User: The target is a Cro/C1-type HTH DNA-binding domain-containing protein from Sphingomonas: MTAPLRPLPRLKQLAREINVTVPTLARVIGRSETYFRKRWNADTYLLDLPGEEIETLARFFGVPASELGG

The starting binder is a nanobody: QVQLQESGGGLVQAGGSLRLSCAASGSISSDYIFGWYRQAPGKEREFVAAIFSDGRAFYADSVKGRFTISRDNAKNTVYLQMNSLKPEDTAVYYCAVTLHRYYSGRYWGQGTQVTVSS

Structure prediction before any mutation:
């Protein structure tokens, strides 16, 4: 049974599974740590990033972009 | 459908170097990411480095500046050059292939032991 799609919680789950950090993910999408941490700490299920950045994260984790709101 | 064979692990003194290799075979599309991960005894597996097919490379903060990931696309092989090794780098190192979206997923090698003595 799969949980409802919640992009930000899903991203956090993926990062936890391989112990990858916020600073590293910020570099993966080519943004500052401050920019990415603001989205990471938001009180929302949504992942407020441009589609290209979502696609890059999805590629990095090996999941469809739709799982991350793309 | 993807098989990974790691090599190059061993015992090395602190401050030394090792070069890990991992060859990928099987059903691989042209757009995939190689990565290195590690797991020390009693710890969770952690990200070490990744390299996209276009050559962009990313590192965990703990290894940045000391480790270098590279790939040979013609041989479907990834390397990890590990310099200035510390006892804290002691772990089983796993290579992984991360496939792109229509074939998404991550495939793991069997692991190679790296032991750094003080």
């Amino acid at each position: 049974m799969t949980a409802p799609l919640r992009p930000l919680p899903r991203l956090k789950q993926l990062a936890r599974e391989i112990n990858v950090t916020v600073p590293t993910l910020a570099r993966v999408i080519g943004r500052s740590e401050t920019y990415f941490r603001k989205r990471w700490n938001a009180d929302t299920y949504l992942l407020d990033l441009p589609g290209e950045e979502i696609e890059t994260l999805a590629r990095f984790f090996g999941v469809p972009a739709s799982e991350l709101g793309g | 459908q993807v098989q990974l064979q790691e090599s190059g692990g061993g015992l090395v003194q602190a401050g030394g170097s090792l070069r890990l290799s991992c060859a990928a075979s099987g059903s691989i599309s042209s757009d995939y990411i190689f990565g290195w991960y590690r797991q020390a005894p009693g710890k969770e597996r952690e990200f070490v480095a990744a390299i996209f097919s276009d050559g962009r490379a990313f590192y965990a903060d703990s290894v940045k500046g000391r480790f270098t990931i590279s790939r040979d696309n013609a041989k479907n092989t990834v390397y990890l050059q590990m310099n200035s090794l510390k006892p804290e780098d002691t772990a089983v190192y796993y290579c992984a292939v991360t496939l792109h979206r229509y074939y998404s997923g991550r495939y793991w090698g069997q692991g190679t032991q790296v032991t750094v003595s003080s």

How does it sit?

Expert: The structures are computed, and every verdict on binding comes from a prediction of the interface, not a measurement. Numbering is sequential, without an antibody scheme.

In the binder's framework, Phe47 pairs backbones with target Ile18 and rests against target Val20, Thr24 and Phe60. Binder Asp31, Ile33 and Phe52 gather around target Arg59, while binder Phe58 covers target Arg27 and Val28. In CDR3, Ser104 and Gly105 follow the target loop from Gly62 to Pro64. Each design is compared with the best so far, the parent.

User: Will the target be bound less tightly after T98I and H100Y?

Expert: No, more tightly, by prediction, and this design becomes the parent. His100 had no stable contact, whereas Tyr100 hydrogen-bonds to target Glu55 and lies against Glu55, Ala58 and Arg59. Position 98 only grazes the target either way. Tyrosine's longer reach may explain the gain, though neither edit is isolated.

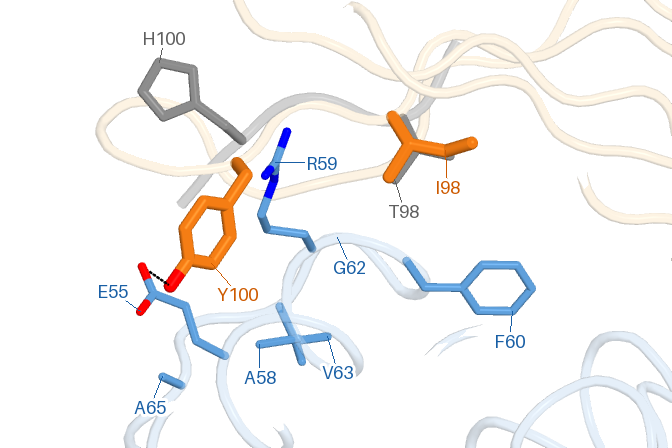
H100Y and T98I, with old side chains gray, new ones orange, and target residues including Glu55, Ala58 and Arg59 blue. Only one of the repeated predictions is pictured each time, with dashes for its possible hydrogen bonds; the text goes by what most predictions agree on, which may be fewer bonds.

User: Assume I33F, F52L and Y100H are introduced. Is binding predicted to drop?

Expert: Yes, predicted to drop sharply, with no reliable pose. All three original side chains lean on target Arg59, so that patch may be disrupted.

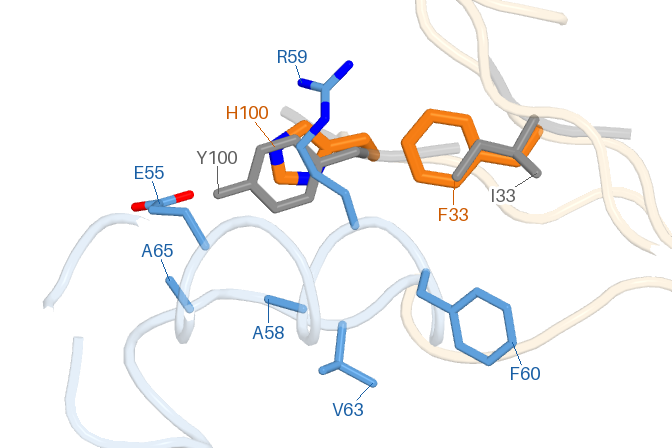
Y100H and I33F near target Glu55, Arg59 and Phe60.

User: Claim: the design with D31Q and F52L binds about as well as the parent. True or false?

Expert: False; predicted binding is far worse, and the placement is uncertain. Glutamine lacks the charge for Asp31's salt bridge to target Arg59, and leucine lacks the ring Phe52 sets against it. Either loss could matter.

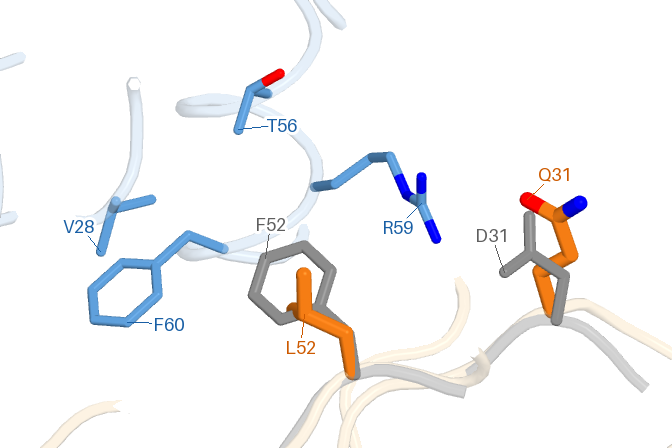
F52L and D31Q, laid onto the parent's pose, near target Thr56, Arg59 and Phe60.

User: Does Y100N improve complementarity at the interface?

Expert: No, predicted binding worsens. Asn100 merely brushes target Arg59, giving up tyrosine's packing and its hydrogen bond to target Glu55. A short polar group seems unable to replace a hydroxyl held out on a ring.

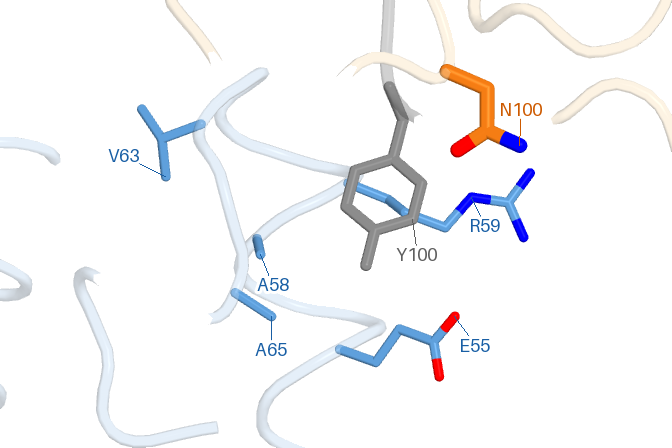
Y100N beside target Glu55, Ala58 and Arg59.

User: Will the target be bound less tightly after F58V, Y100M and S104N?

Expert: Yes, far less tightly in the prediction. Met100 retains only target Arg59, and Asn104 leaves target Val63 and Pro64. Val58 still meets target Arg27 and Val28, and binder Arg56 gains a hydrogen bond to that valine's backbone, apparently too little to offset the lost packing.

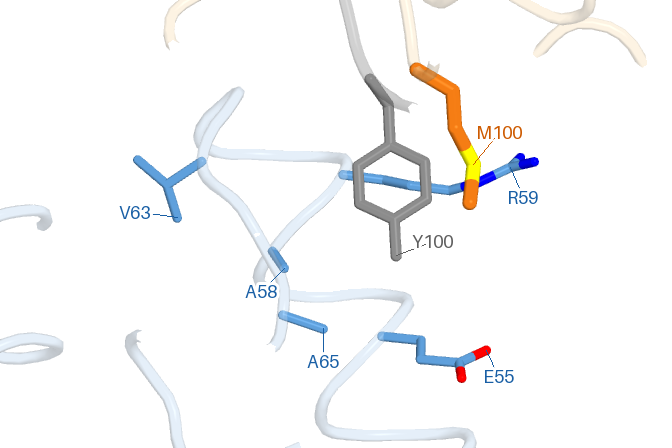
Y100M beside target Glu55, Ala58 and Arg59.

User: Suppose R106V is introduced. Is binding predicted to drop?

Expert: Yes, predicted to drop steeply, without a trustworthy pose. Arg106 only skims target Ile18 and Phe61 in this parent, so its contacts don't explain so large a loss.

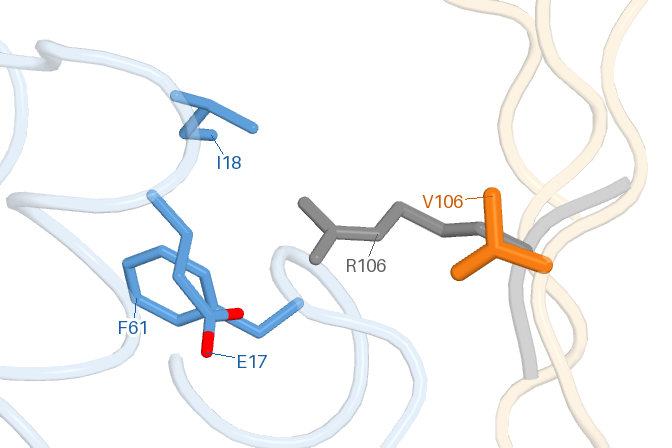
R106V, laid onto the parent's pose, near target Glu17, Ile18 and Phe61.

User: Claim: G105I leaves binding about equal. True or false?

Expert: False; modelled binding is far worse. Gly105's backbone hydrogen bond to target Gly62 disappears. Packing on target Ala58 and Pro64 is also lost, despite new contacts elsewhere. A branched side chain probably prevents the close backbone approach that glycine allows.

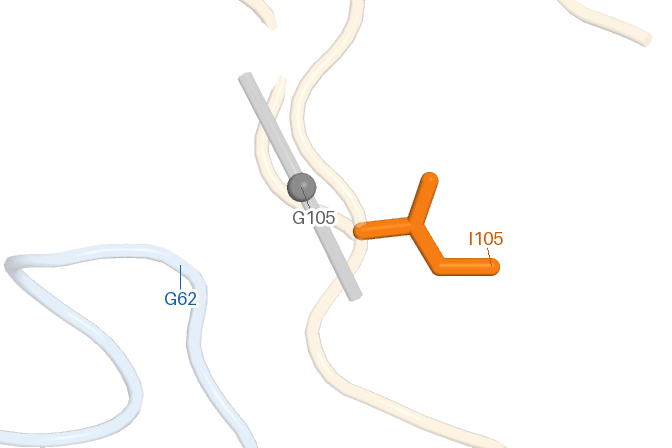
G105I beside target Gly62.

User: Does S104P improve the fit with the target?

Expert: Yes, predicted binding improves, making this the parent. Proline touches target Val63 and Pro64, as serine did. Its nonpolar ring may suit them better, or it may stiffen CDR3 in a useful shape.

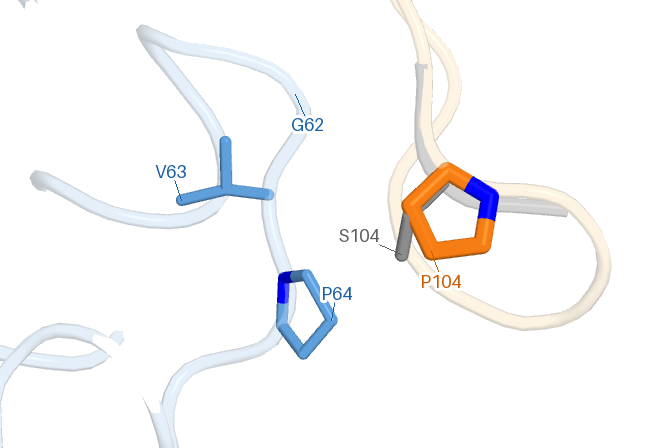
S104P beside target Gly62, Val63 and Pro64.

User: Will the target be held less tightly after F58Q, I98A and P104Y?

Expert: Yes, much less tightly, as computed. Gln58 adds a hydrogen bond to target Arg27's backbone, Tyr104 adds contact with target Gly62, and position 98 stays marginal. Binder Tyr59 loses its backbone hydrogen bond to target Thr24. These mixed changes don't explain the size of the drop.

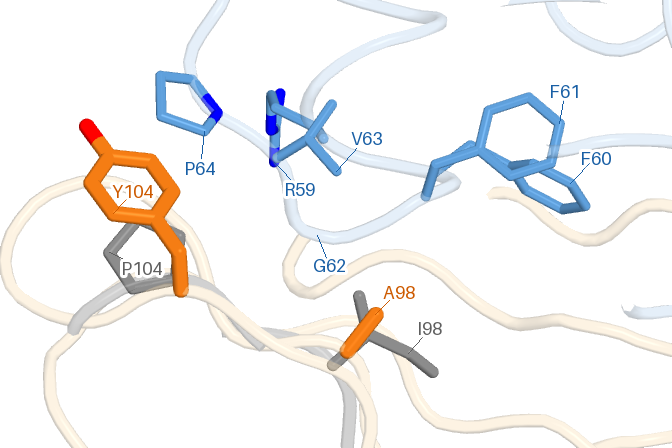
P104Y and I98A along target Arg59 through Pro64.

User: Assume I33N and F34M are made. Is binding predicted to drop?

Expert: No, it's predicted to stay about level, and the parent is kept. Position 33 trades packing against target Arg59 for a hydrogen bond to its backbone, perhaps an even exchange. Position 34 has no lasting contact in either design.

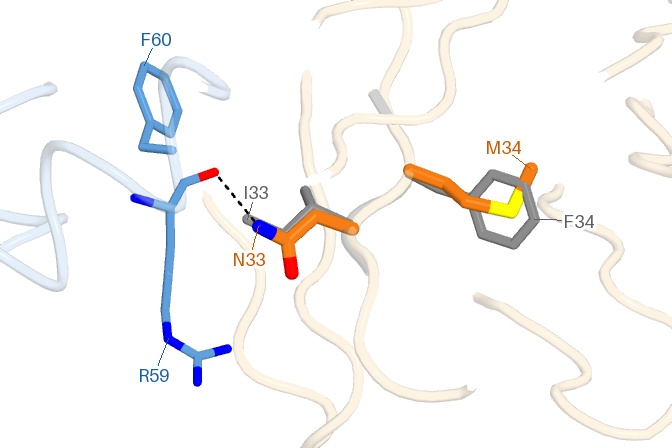
I33N and F34M with target Arg59 and Phe60.

User: Claim: the design with A57T, L99D and Y103P binds like the parent. True or false?

Expert: False; it is predicted to bind worse, although binder Arg101 gains a salt bridge to target Glu55. Position 99 still grazes target Gly62, and the other two make no consistent contact, so the cause is unclear.

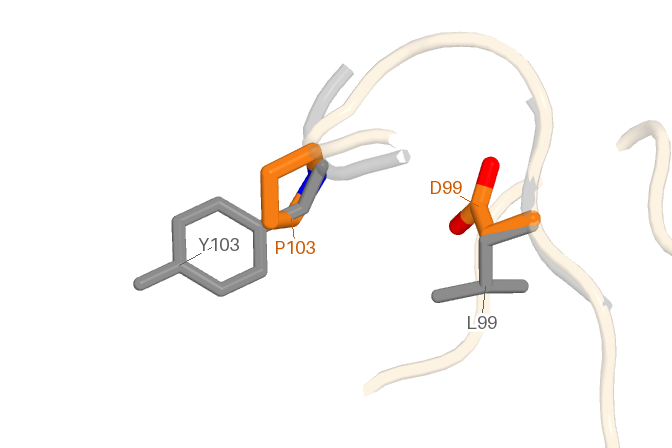
L99D and Y103P, with no target residue close enough to draw.

User: Does A57I improve complementarity?

Expert: No, computed binding worsens. Neither side chain engages the target, but binder Tyr59 loses its backbone hydrogen bond to target Thr24. Extra bulk may shift this part of CDR2.

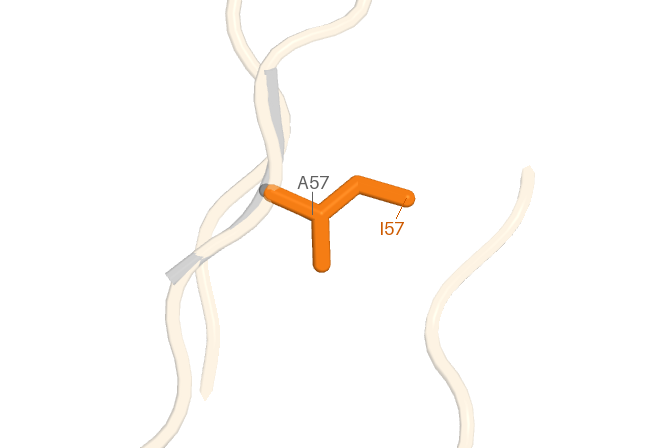
A57I, with no target residue near enough to show.

User: Will the target be bound less tightly after I33T, L99M and R106M?

Expert: No, more tightly in the prediction, and all three carry forward. Met106 keeps arginine's contact with target Ile18 but drops its hydrogen bonds to the backbone of target Phe60 and Phe61. Thr33 eases off target Arg59, and Met99 stays peripheral. Meanwhile, binder Phe52 gains packing on that arginine and binder Tyr100 a hydrogen bond to it. The benefit may be indirect, and no single edit can be credited.

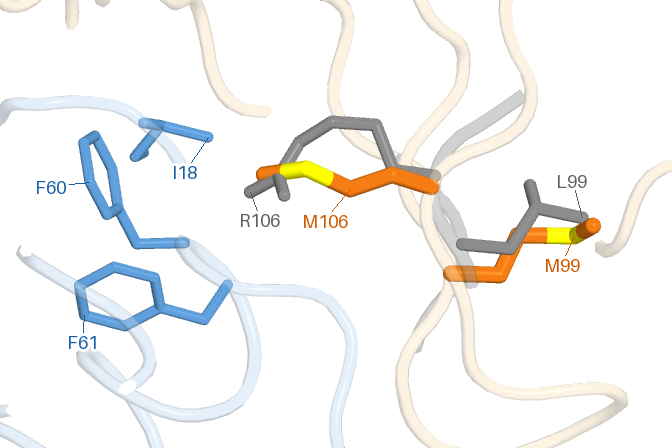
R106M and L99M with target Ile18, Phe60 and Phe61.

User: Suppose A50P, Y59F and P104L are introduced. Is binding predicted to fall?

Expert: Yes, predicted to fall a long way. The edited positions keep their partners, but binder Arg45 loses its backbone hydrogen bond to target Asn19, and binder Phe47 leaves target Phe60. Adding one proline and removing another may change how the framework sits.

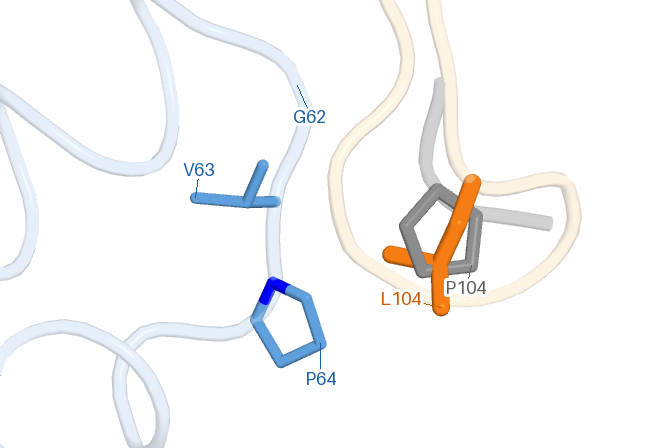
P104L beside target Gly62, Val63 and Pro64.

User: Claim: T33I, A57T and M106R together leave binding about equal. True or false?

Expert: False; expected binding is worse. Ile33 returns to target Arg59, Thr57 has no stable contact, and Arg106 trades target Ile18 for a salt bridge to target Glu17 and a hydrogen bond to target Phe61's backbone. Binder Phe52 and Tyr100 lose their recent gains at Arg59, and binder Ala50 leaves target Phe60, which may outweigh the new bonds.

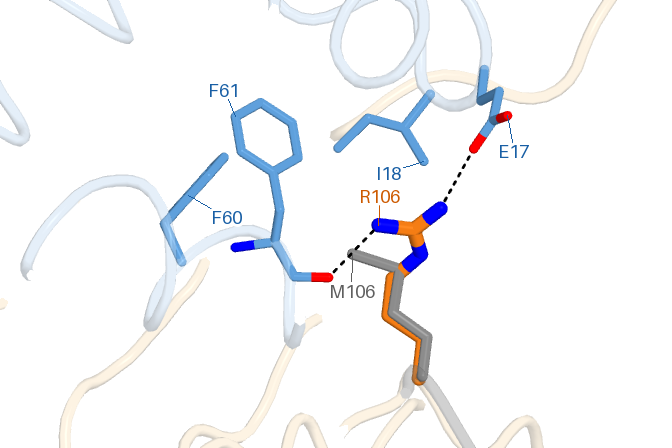
M106R near target Glu17, Ile18 and Phe61.

User: Do F52L, Y59N and Y100N improve complementarity?

Expert: No, predicted binding worsens greatly, and no dependable pose emerges. In the parent, Phe52 and Tyr100 both press on target Arg59, while Tyr59 makes a backbone hydrogen bond with target Arg27. Removing three rings probably strips away too much packing.

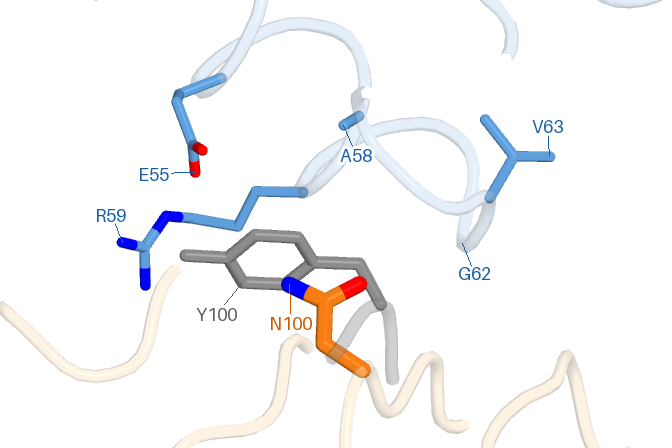
Y100N, laid onto the parent's pose, near target Glu55, Ala58 and Arg59.

User: Will the target be bound less tightly after I98H?

Expert: Yes, less tightly, by prediction. Where isoleucine hardly touched, histidine hydrogen-bonds to the backbone of target Phe60 and Gly62. However, binder Pro104 loses target Val63 and binder Met106 loses target Ile18, suggesting that the new bonds displace more useful packing.

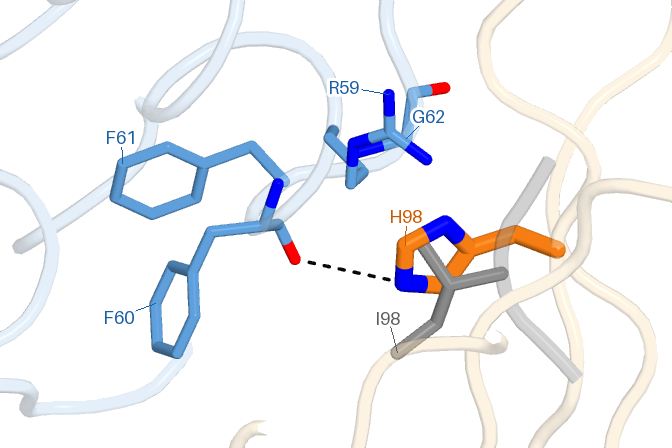
I98H beside target Arg59 through Gly62.

User: Assume F52R is introduced. Is binding predicted to drop?

Expert: Yes, predicted to drop heavily, with the pose in doubt. Phe52 nestles against target Thr56, Arg59 and Phe60. Arginine would remove that aromatic packing and probably put a positive charge beside another.

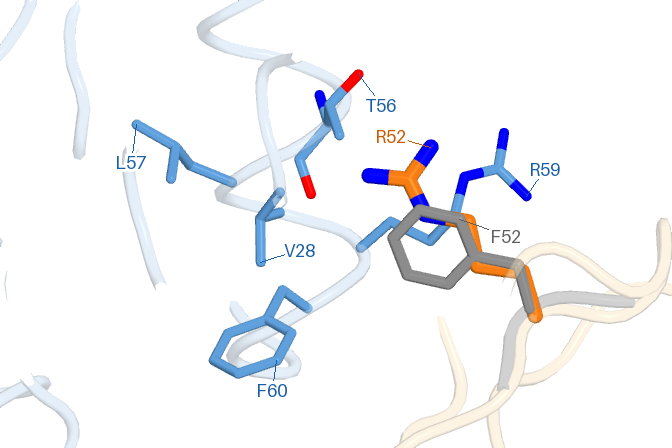
F52R, laid onto the parent's pose, near target Thr56, Arg59 and Phe60.

User: Claim: the F58L design and the parent bind about equally. True or false?

Expert: False; it is predicted to bind far worse and cannot be placed reliably. Phe58 lies across target Arg27 and Val28. Leucine is also hydrophobic, so the broad, flat ring seems to matter, consistent with the designs carrying valine or glutamine here.

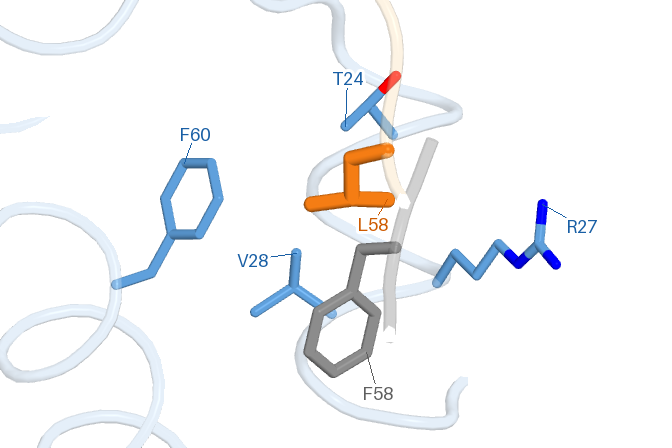
F58L near target Thr24, Arg27 and Val28.

User: Which design is best overall?

Expert: The one carrying I33T, T98I, L99M, H100Y, S104P and R106M: QVQLQESGGGLVQAGGSLRLSCAASGSISSDYTFGWYRQAPGKEREFVAAIFSDGRAFYADSVKGRFTISRDNAKNTVYLQMNSLKPEDTAVYYCAVIMYRYYPGMYWGQGTQVTVSS

It is predicted to bind far better than the start, with a confidently modelled interface.

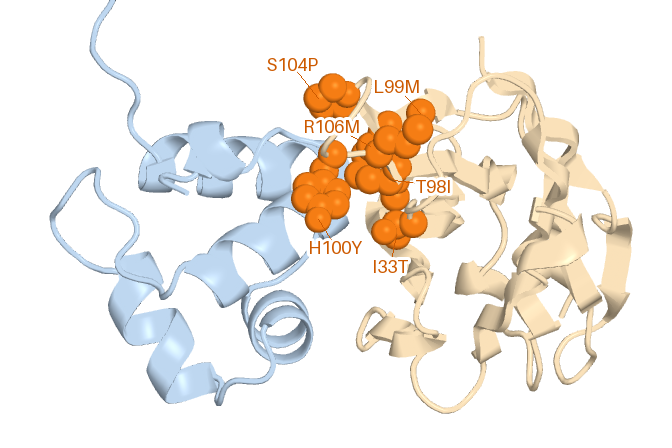
The final complex, with the target pale blue, the binder pale orange, and side chains that differ from the start as orange spheres.

User: What does this target want from a binder?

Expert: The predictions favor aromatic rings against its helices: binder Phe52 at target Arg59 and Phe60, binder Phe58 at target Arg27 and Val28, and binder Tyr100 reaching target Glu55 and Arg59. Along the target's Gly62 to Pro64 loop, they favor proline at binder position 104 and glycine at 105. Position 106 seems to need a long, flexible side chain, with methionine on target Ile18 in the best design. That design also keeps its framework Phe47 contacts and salt bridges from binder Asp31, Asp61 and Arg101 to target Arg59, Arg27 and Glu55, respectively.

The predictions disfavor shrinking those rings, arginine at binder position 52, histidine at 98, and branched side chains at 57, 105 or 106. They also caution against gaining a hydrogen bond or salt bridge at the expense of existing packing.